The target is a bacterial protein of the enoyl-CoA hydratase/isomerase family: MNDYKLIKVEQSEGRTDIILNSPPLNILTIAMMGEISDAANQAAADGALRALVFRSEGKHFSAGADVAEHTNEMVNEMIIAFGDMFKVISEVPAVTIAAVDGSALGGGCELATFCDIVVASDRAKLGQPEIQLGVFPPVAVIIFPRLIGRNRAMELLLSGAVIGAEEAERIGLINHIFPADEFIEKVDEFVANFTKLSASSLALTKKMIDRGLYVPVREGLRMADETYLNELMITDDANEGLASFLEKRKPLWKNR

The starting design is a 63-residue minibinder: SEAEEEALADLLYDEFPGNEELVDQVLNGEITPTEFLEKVKANGADVEPLAYGLRALLLAKEQ

This is the structural model for those sequences.
């Protein structure tokens, strides 16, 4: 276990949890962003990783970045650390899952909604209120239009509105809502759906979804066929999946 | 909005323990956000490490 001050890291079979651990607000400082980046890099080096889970200690996910680090003296370092954190997360070859309990605001909402999948408790609140401080959220302005469409993204980001879990699910900002009093148990059940699968197959599927997202369809189909034949079908697990099905047995994943 | 008010209340009570009357006052509009921050600072709270989301919501109440 790494000796972090602002996060915790917990590992289990095919799963790593990065736990924000500066309650009550879990402020995303430059220091915390550095710890997240380091932990995500280490998790990404594990070829057996199927899920990287972001969650929090305390009642809230994160109320956002540190106001003091937005001064002219610090803002360049903060933006670089923030952008580097998201670059590292984007390169994780596993399913990234945010498990949001309580508030996820500003940079906290950006961290959560940047993950591949977002699950939230029924008490969660999400939003990008940065416009109230005369600035904009540098990650959300890019990802929200892709997640919820232009019109809903414009409304949320230009108004700075905070929404509850039901509205976030309705508009597609999050994937699922779980009861707050069962939250950890439901998250564990949800994550188990991925940790039981081949890590190499999950990674290649995610890679292809991301590569194809905004290319013309015919080019995307060509890229997918090429990846299927030249990368996927040479893995042990693609061949194990077929062999186990034809032999009517459960597959034994090697994650390669 | 209702979700906004709930988020602000939850964060203020958690960030400023022992200042519940002042939190009630700023939520009820009896004092301004600026007055609130001055008063909790006077009671010994550290108002410098303030989360971006919380400060944005608090200042939005000042309309």
């Amino acid at each position: 276990m790494n000796d972090y001050k602002l996060i915790k890291v917990e590992q289990s079979e095919g799963r790593t949890d990065i736990i924000l651990n500066s309650p009550p607000l879990n402020i995303l400082t430059i220091a915390m962003m550095g710890e997240i980046s380091d932990a995500a890099n280490q998790a990404a080096a594990d070829g057996a990783l199927r899920a990287l889970v972001f969650r929090s200690e305390g009642k809230h996910f994160s109320a956002g970045a540190d106001v003091a680090e937005h001064t002219n003296e610090m803002v360049n370092e903060m933006i670089i650390a923030f952008g580097d954190m998201f670059k590292v997360i984007s390169e994780v070859p596993a399913v990234t899952i945010a498990a949001v309990d309580g508030s996820a605001l500003g940079g906290g909402c950006e961290l959560a909604t940047f993950c591949d999948i977002v699950v939230a408790s029924d008490r969660a609140k999400l939003g990008q209120p940065e416009i109230q401080l005369g600035v904009f959220p540098p990650v959300a302005v890019i990802i929200f239009p892709r997640l919820i469409g232009r019109n809903r993204a414009m409304e949320l980001l230009l108004s700075g509105a905070v929404i509850g879990a039901e509205e976030a699910e309705r508009i597609g900002l999050i994937n699922h809502i779980f009861p707050a009093d069962e939250f950890i148990e439901k998250v564990d059940e949800f994550v188990a759906n991925f940790t039981k699968l081949s890590a190499s197959s999950l990674a290649l599927t995610k890679k292809m979804i991301d590569r194809g997202l905004y290319v013309p369809v015919r080019e995307g189909l060509r890229m997918a066929d090429e990846t299927y034949l030249n990368e996927l079908m040479i893995t042990d697990d693609a061949n194990e999946g077929l062999a186990s099905f034809l032999e009517k047995r459960k597959p034994l994943w090697k994650n390669r | 909005s209702e979700a906004e008010e709930e988020a602000l209340a939850d964060l203020l009570y958690d960030e400023f323990p022992g200042n519940e009357e002042l939190v009630d006052q700023v939520l009820n509009g009896e004092i301004t956000p600026t007055e609130f921050l001055e008063k909790v600072k006077a009671n010994g709270a550290d108002v410098e490490p303030l989360a971006y989301g919380l400060r944005a919501l608090l200042l939005a109440k000042e309309q």

The site centers on a target loop, Ala63 to Asp66, and the helix residue Val67 just beyond it. Binder residues 50, 52 and 53 form backbone hydrogen bonds with this stretch, and the binder's fourth helix continues past target Pro129, Gln132 and Leu133. Its first helix covers a neighboring surface that includes target Leu25, Lys59, His60, Lys125 and Val162.

All structures and binding effects here are computed predictions, not experimental measurements. Each candidate is compared with the template, meaning the best design so far.

## Leucine 11 to serine, alanine 51 to tyrosine

Next to the template, the candidate with leucine 11 to serine and alanine 51 to tyrosine is predicted to bind far worse. Binder Leu11 normally rests against target Leu25, His60, Ala63 and Ser103, while Ala51, in a loop, meets target Ile27 and Ala63. The candidate cannot be placed reliably. Lost hydrophobic packing, crowding by tyrosine or both could be responsible, and neither substitution is kept.

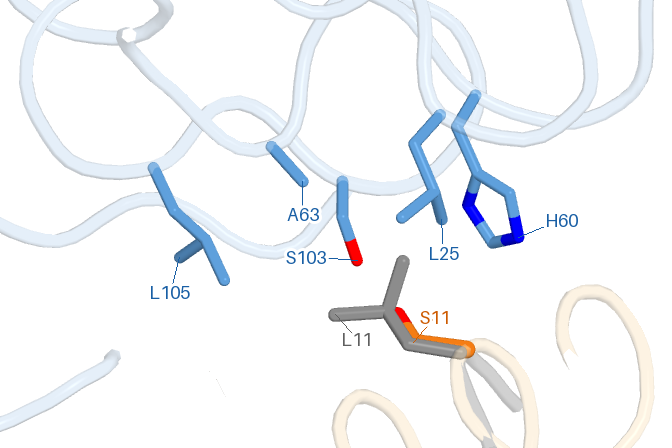
Leucine 11 (gray) to serine (orange), overlaid on the template's pose, with target Leu25, His60, Ala63 and Ser103 in blue. In every panel, a dashed line is a polar contact in that particular model; the description keeps to bonds found in a majority of the models.

## Glutamate 4 to arginine

With glutamate 4 to arginine, predicted binding stays about where it was. Either side chain lies against target Val162 from the binder's first helix. Reversing the charge preserves that contact, suggesting that charge matters little here. The template keeps Glu4.

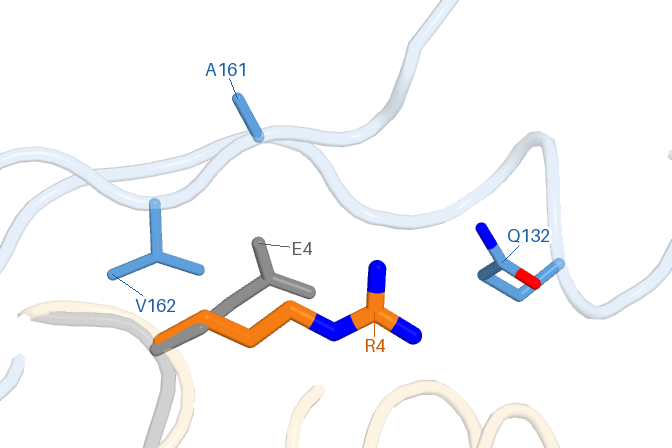
Glutamate 4 to arginine, with target Gln132, Ala161 and Val162.

## Tyrosine 52 to isoleucine

Tyrosine 52 to isoleucine, set against the template, comes out far better in predicted binding. At the start of the binder's fourth helix, both residues make a backbone hydrogen bond to target Ala65 and touch Val67, His70 and Leu133. Isoleucine gives up target Val135 and adds packing against Ala65 and Glu130. Elsewhere, binder Leu54 reaches target Leu25, while binder Leu11 leaves target Ser103.

A compact, branched hydrophobic group may fit here better than a long aromatic one, letting the helix settle against the target. This candidate becomes the template.

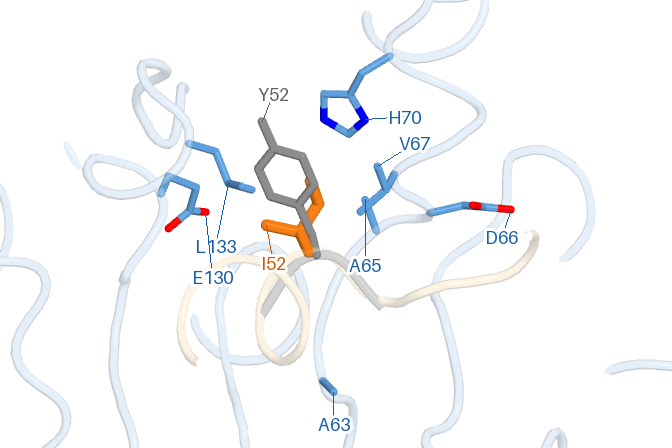
Tyrosine 52 to isoleucine, among target Ala65, Val67, His70, Glu130 and Leu133.

## Alanine 56 to tyrosine

Alanine 56 to tyrosine, placed in the template, shifts predicted binding sharply for the worse. One helical turn beyond Ile52, the alanine's methyl group tucks against target Pro129, Gln132 and Leu133. Tyrosine yields no dependable model of the complex, probably because its ring cannot fit where the helix passes so close. Ala56 stays.

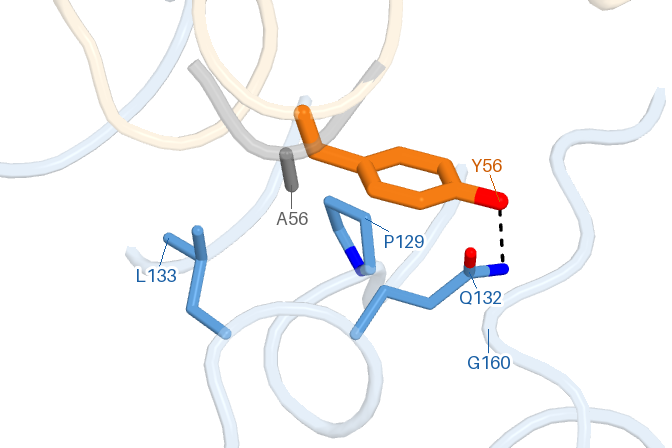
Alanine 56 to tyrosine, with target Pro129, Gln132 and Leu133.

## Alanine 51 to tryptophan

For alanine 51 to tryptophan, the computed result is a large loss of binding relative to the template. Alanine fits against target Ile27 and Ala63, whereas the tryptophan candidate finds no convincing placement. Position 51 changes alone this time, so the result points more directly to a size limit beside the paired backbones. The template retains alanine.

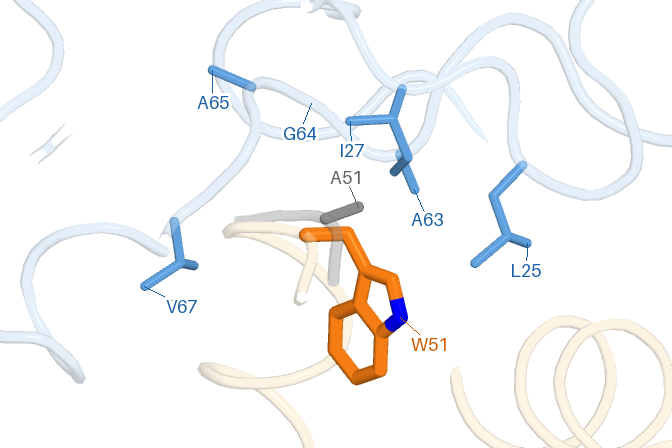
Alanine 51 to tryptophan, near target Leu25, Ile27, Ala63 and Gly64.

## Aspartate 14 to isoleucine

Judged against the template, aspartate 14 to isoleucine is expected to bind worse. From the binder's first helix, aspartate forms a salt bridge with target Lys59 and a hydrogen bond with His60. Isoleucine can make neither and instead leans on target Pro24 and Lys59. Binder Ala51 gains target Gly64, but binder Leu54 loses target Leu25. Nonpolar contact seems a poor exchange for these polar partners, and Asp14 remains.

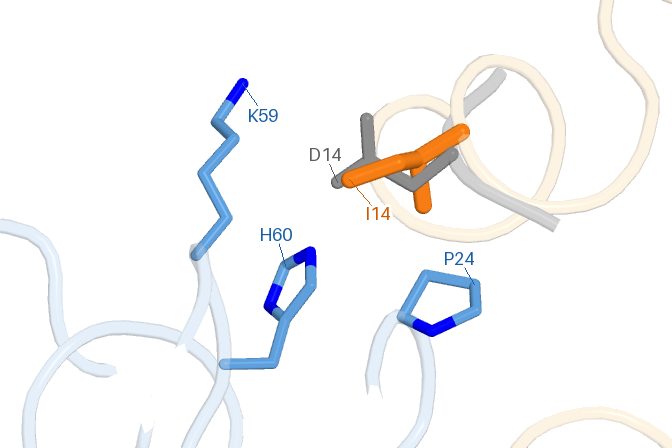
Aspartate 14 to isoleucine, with target Pro24, Lys59 and His60.

## Glutamate 15 to glutamine

Beside the template, the glutamate 15 to glutamine candidate is predicted to bind about equally well. These similarly shaped side chains both touch target Leu25 from the first helix, a contact that should not need a charge. Added contacts elsewhere, including binder Leu50 with target Val67, bring no clear benefit. Glu15 is retained.

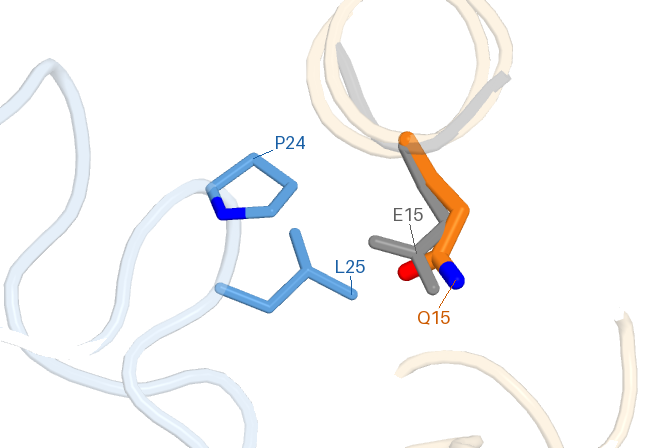
Glutamate 15 to glutamine, beside target Pro24 and Leu25.

## Glutamate 4 to threonine, arginine 55 to valine

When glutamate 4 to threonine is combined with arginine 55 to valine, modelled binding gets better. Thr4 still touches target Val162 and adds a hydrogen bond to its backbone. In the fourth helix, Val55 keeps arginine's contacts with target Val67 and Leu133, offering these hydrophobic residues a small, uncharged partner. Binder Pro49 also gains contact with target Ile27 and Asp66, and binder Asp14 settles against target His60.

Either substitution could explain the gain, since neither is tested alone. Both enter the template.

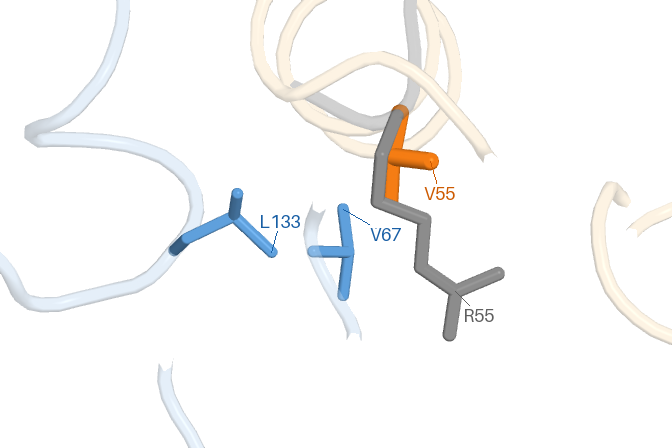
Arginine 55 to valine, with target Val67 and Leu133.

## Alanine 51 to methionine, alanine 60 to arginine

Alanine 51 to methionine plus alanine 60 to arginine, versus the template, gives far worse predicted binding. Met51 keeps target Ile27 and Ala63 and adds Leu25 and Gly64. Arg60, late in the fourth helix, keeps target Gln132 and hydrogen bonds to the backbone of target Ser159.

Meanwhile, binder Pro49 loses target Ile27 and Asp66, and binder Leu54 loses target Leu25. Bulk at position 51 may push its neighbors away, consistent with the tryptophan result, although arginine could share the blame. Both substitutions are dropped.

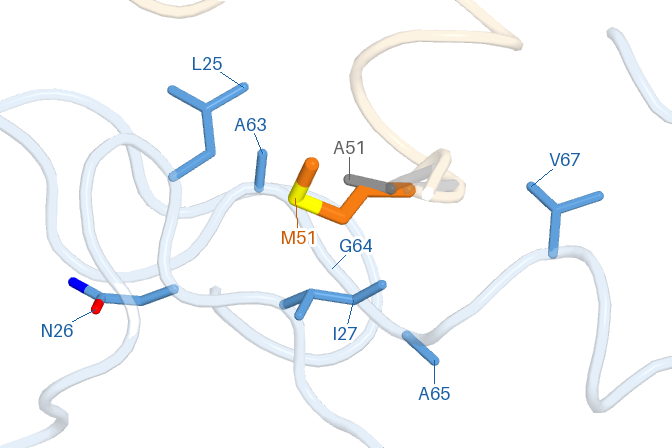
Alanine 51 to methionine, among target Leu25, Ile27, Ala63 and Gly64.

## Glycine 53 to methionine

Introducing glycine 53 to methionine greatly weakens predicted binding. Gly53, in the binder's fourth helix, comes close enough to target Ala63 for their backbones to hydrogen bond. No trustworthy bound arrangement emerges with methionine, suggesting that this approach leaves no room for a long side chain. Glycine stays.

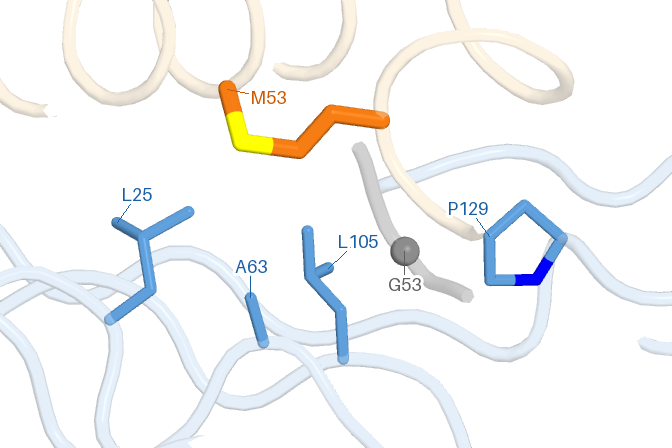
Glycine 53 to methionine, overlaid on the template's pose, with target Leu25, Ala63, Leu105 and Pro129.

## Leucine 57 to phenylalanine

The predicted result for leucine 57 to phenylalanine is a large loss of binding. Both side chains reach from the fourth helix to target Pro129 and Val162, though the candidate loses the contact between binder Leu54 and target Leu25. The rigid ring may nudge the helix, but the contacts alone do not explain so large a drop. Leu57 is kept.

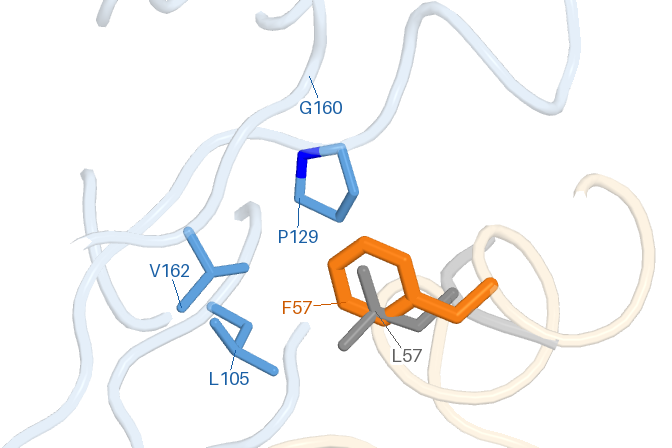
Leucine 57 to phenylalanine, with target Leu105, Pro129 and Val162.

## Alanine 60 to glutamate

Weighed against the template, alanine 60 to glutamate is judged roughly equivalent in computed binding. Glutamate touches target Gln132 as alanine does, while binder Thr4 loses its packing against target Val162. There appears to be room for a longer side chain near this end of the helix, but no reward for the charge. Ala60 remains.

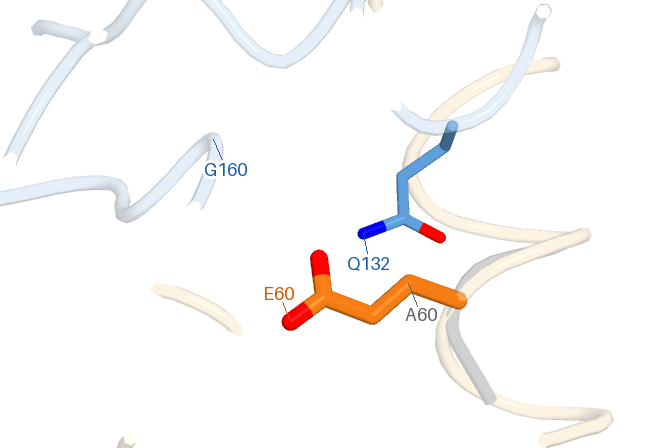
Alanine 60 to glutamate, near target Gln132 and Gly160.

## Alanine 7 to glutamine, aspartate 10 to glutamate

Compared with the template, the candidate carrying alanine 7 to glutamine and aspartate 10 to glutamate is predicted to bind worse. Gln7 preserves alanine's contact with target Lys125 and adds a hydrogen bond to Ser103. Where Asp10 only grazes target His60, Glu10 rests against it and forms a salt bridge with target Arg123.

Earlier in the same helix, however, binder Ala3 loses target Ile163, and Thr4 loses both its packing and its hydrogen bond with target Val162. The longer side chains may win their contacts by displacing the start of the helix. Their effects cannot be separated, and neither is carried forward.

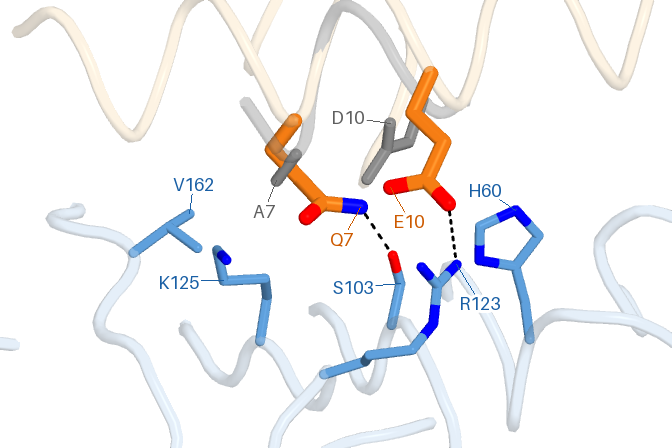
Alanine 7 to glutamine and aspartate 10 to glutamate, with target His60, Ser103, Arg123, Lys125 and Val162.

## Proline 49 to histidine

With proline 49 to histidine, predicted binding improves. In the loop before the binder's fourth helix, proline's packing against target Ile27 and Asp66 gives way to a hydrogen bond with Asp66. Binder Ile52 trades target Glu130 for Gly64, and Asp14 loses its packing against target His60. Unlike proline, histidine can donate a hydrogen bond, which plausibly suits its acidic neighbor. This candidate becomes the template.

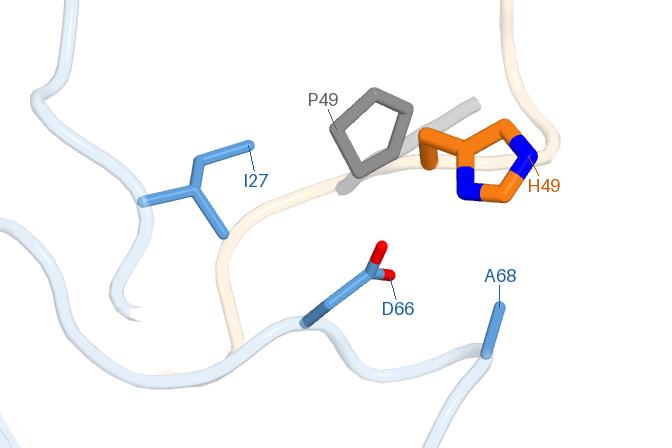
Proline 49 to histidine, with target Ile27, Asp66 and Ala68.

## Alanine 60 to leucine

Alanine 60 to leucine comes out about level with the template in predicted binding. Leucine meets target Gln132, as alanine does, and finds no new partner. Together with the glutamate result, this suggests a tolerant position where extra hydrophobic surface adds little. The template keeps alanine.

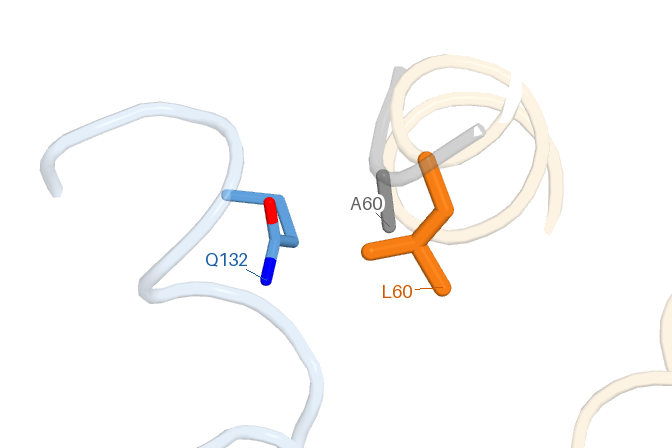
Alanine 60 to leucine, beside target Gln132.

## Leucine 59 to alanine

Leucine 59 to alanine, placed in the template, leaves modelled binding about where it was. In this template, the fourth-helix leucine only brushes target Leu133, and alanine makes similarly faint contact with target Gln132 and Leu133. Binder Leu11 also picks up target Ala63. The larger side chain seems to contribute little, but removing it offers no clear gain, so Leu59 stays.

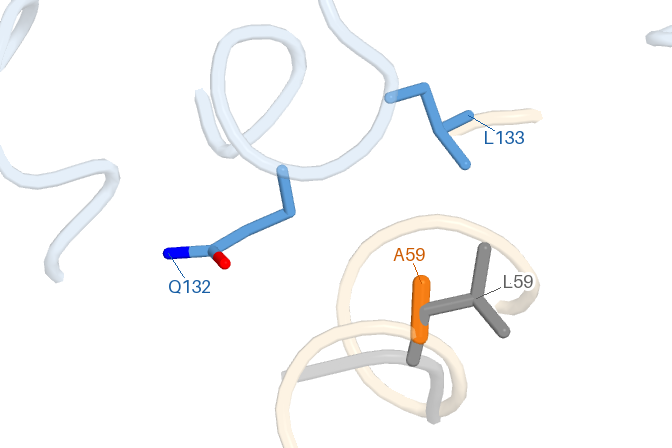
Leucine 59 to alanine, with target Gln132 and Leu133.

## What this target wants

The best design of the series combines Thr4, His49, Ile52 and Val55, and is predicted to bind far better than the start: SEATEEALADLLYDEFPGNEELVDQVLNGEITPTEFLEKVKANGADVEHLAIGLVALLLAKEQ

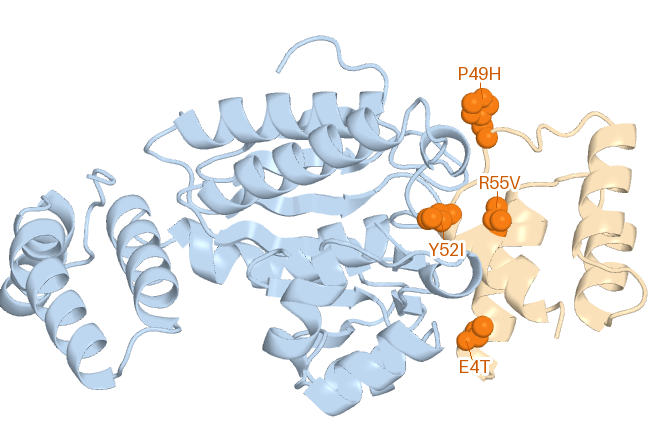
The final complex, with the target in pale blue, the binder in pale orange and side chains that differ from the start as orange spheres.

The predictions favor a binder whose backbone at positions 50, 52 and 53 pairs closely with target Val67, Ala65 and Ala63. That fit appears to need small residues at binder Ala51, Gly53 and Ala56. Around them, branched aliphatic side chains are favored: Ile52 against target Val67, His70 and Leu133, and Leu57 against target Pro129 and Val162.

Toward the edges, the models prefer matched polar partners, with binder Asp14 facing target Lys59 and His60, and binder His49 facing target Asp66. Binder Thr4 and Val55 are favored as a pair, while positions 15, 59 and 60 tolerate the single substitutions tried.

The predictions argue against bulk at binder positions 51, 53 and 56, tyrosine at 52, phenylalanine at 57, a hydrophobic replacement at 14, and lengthening 7 and 10 together. A larger side chain can gain contacts of its own while the binder as a whole is predicted to bind worse.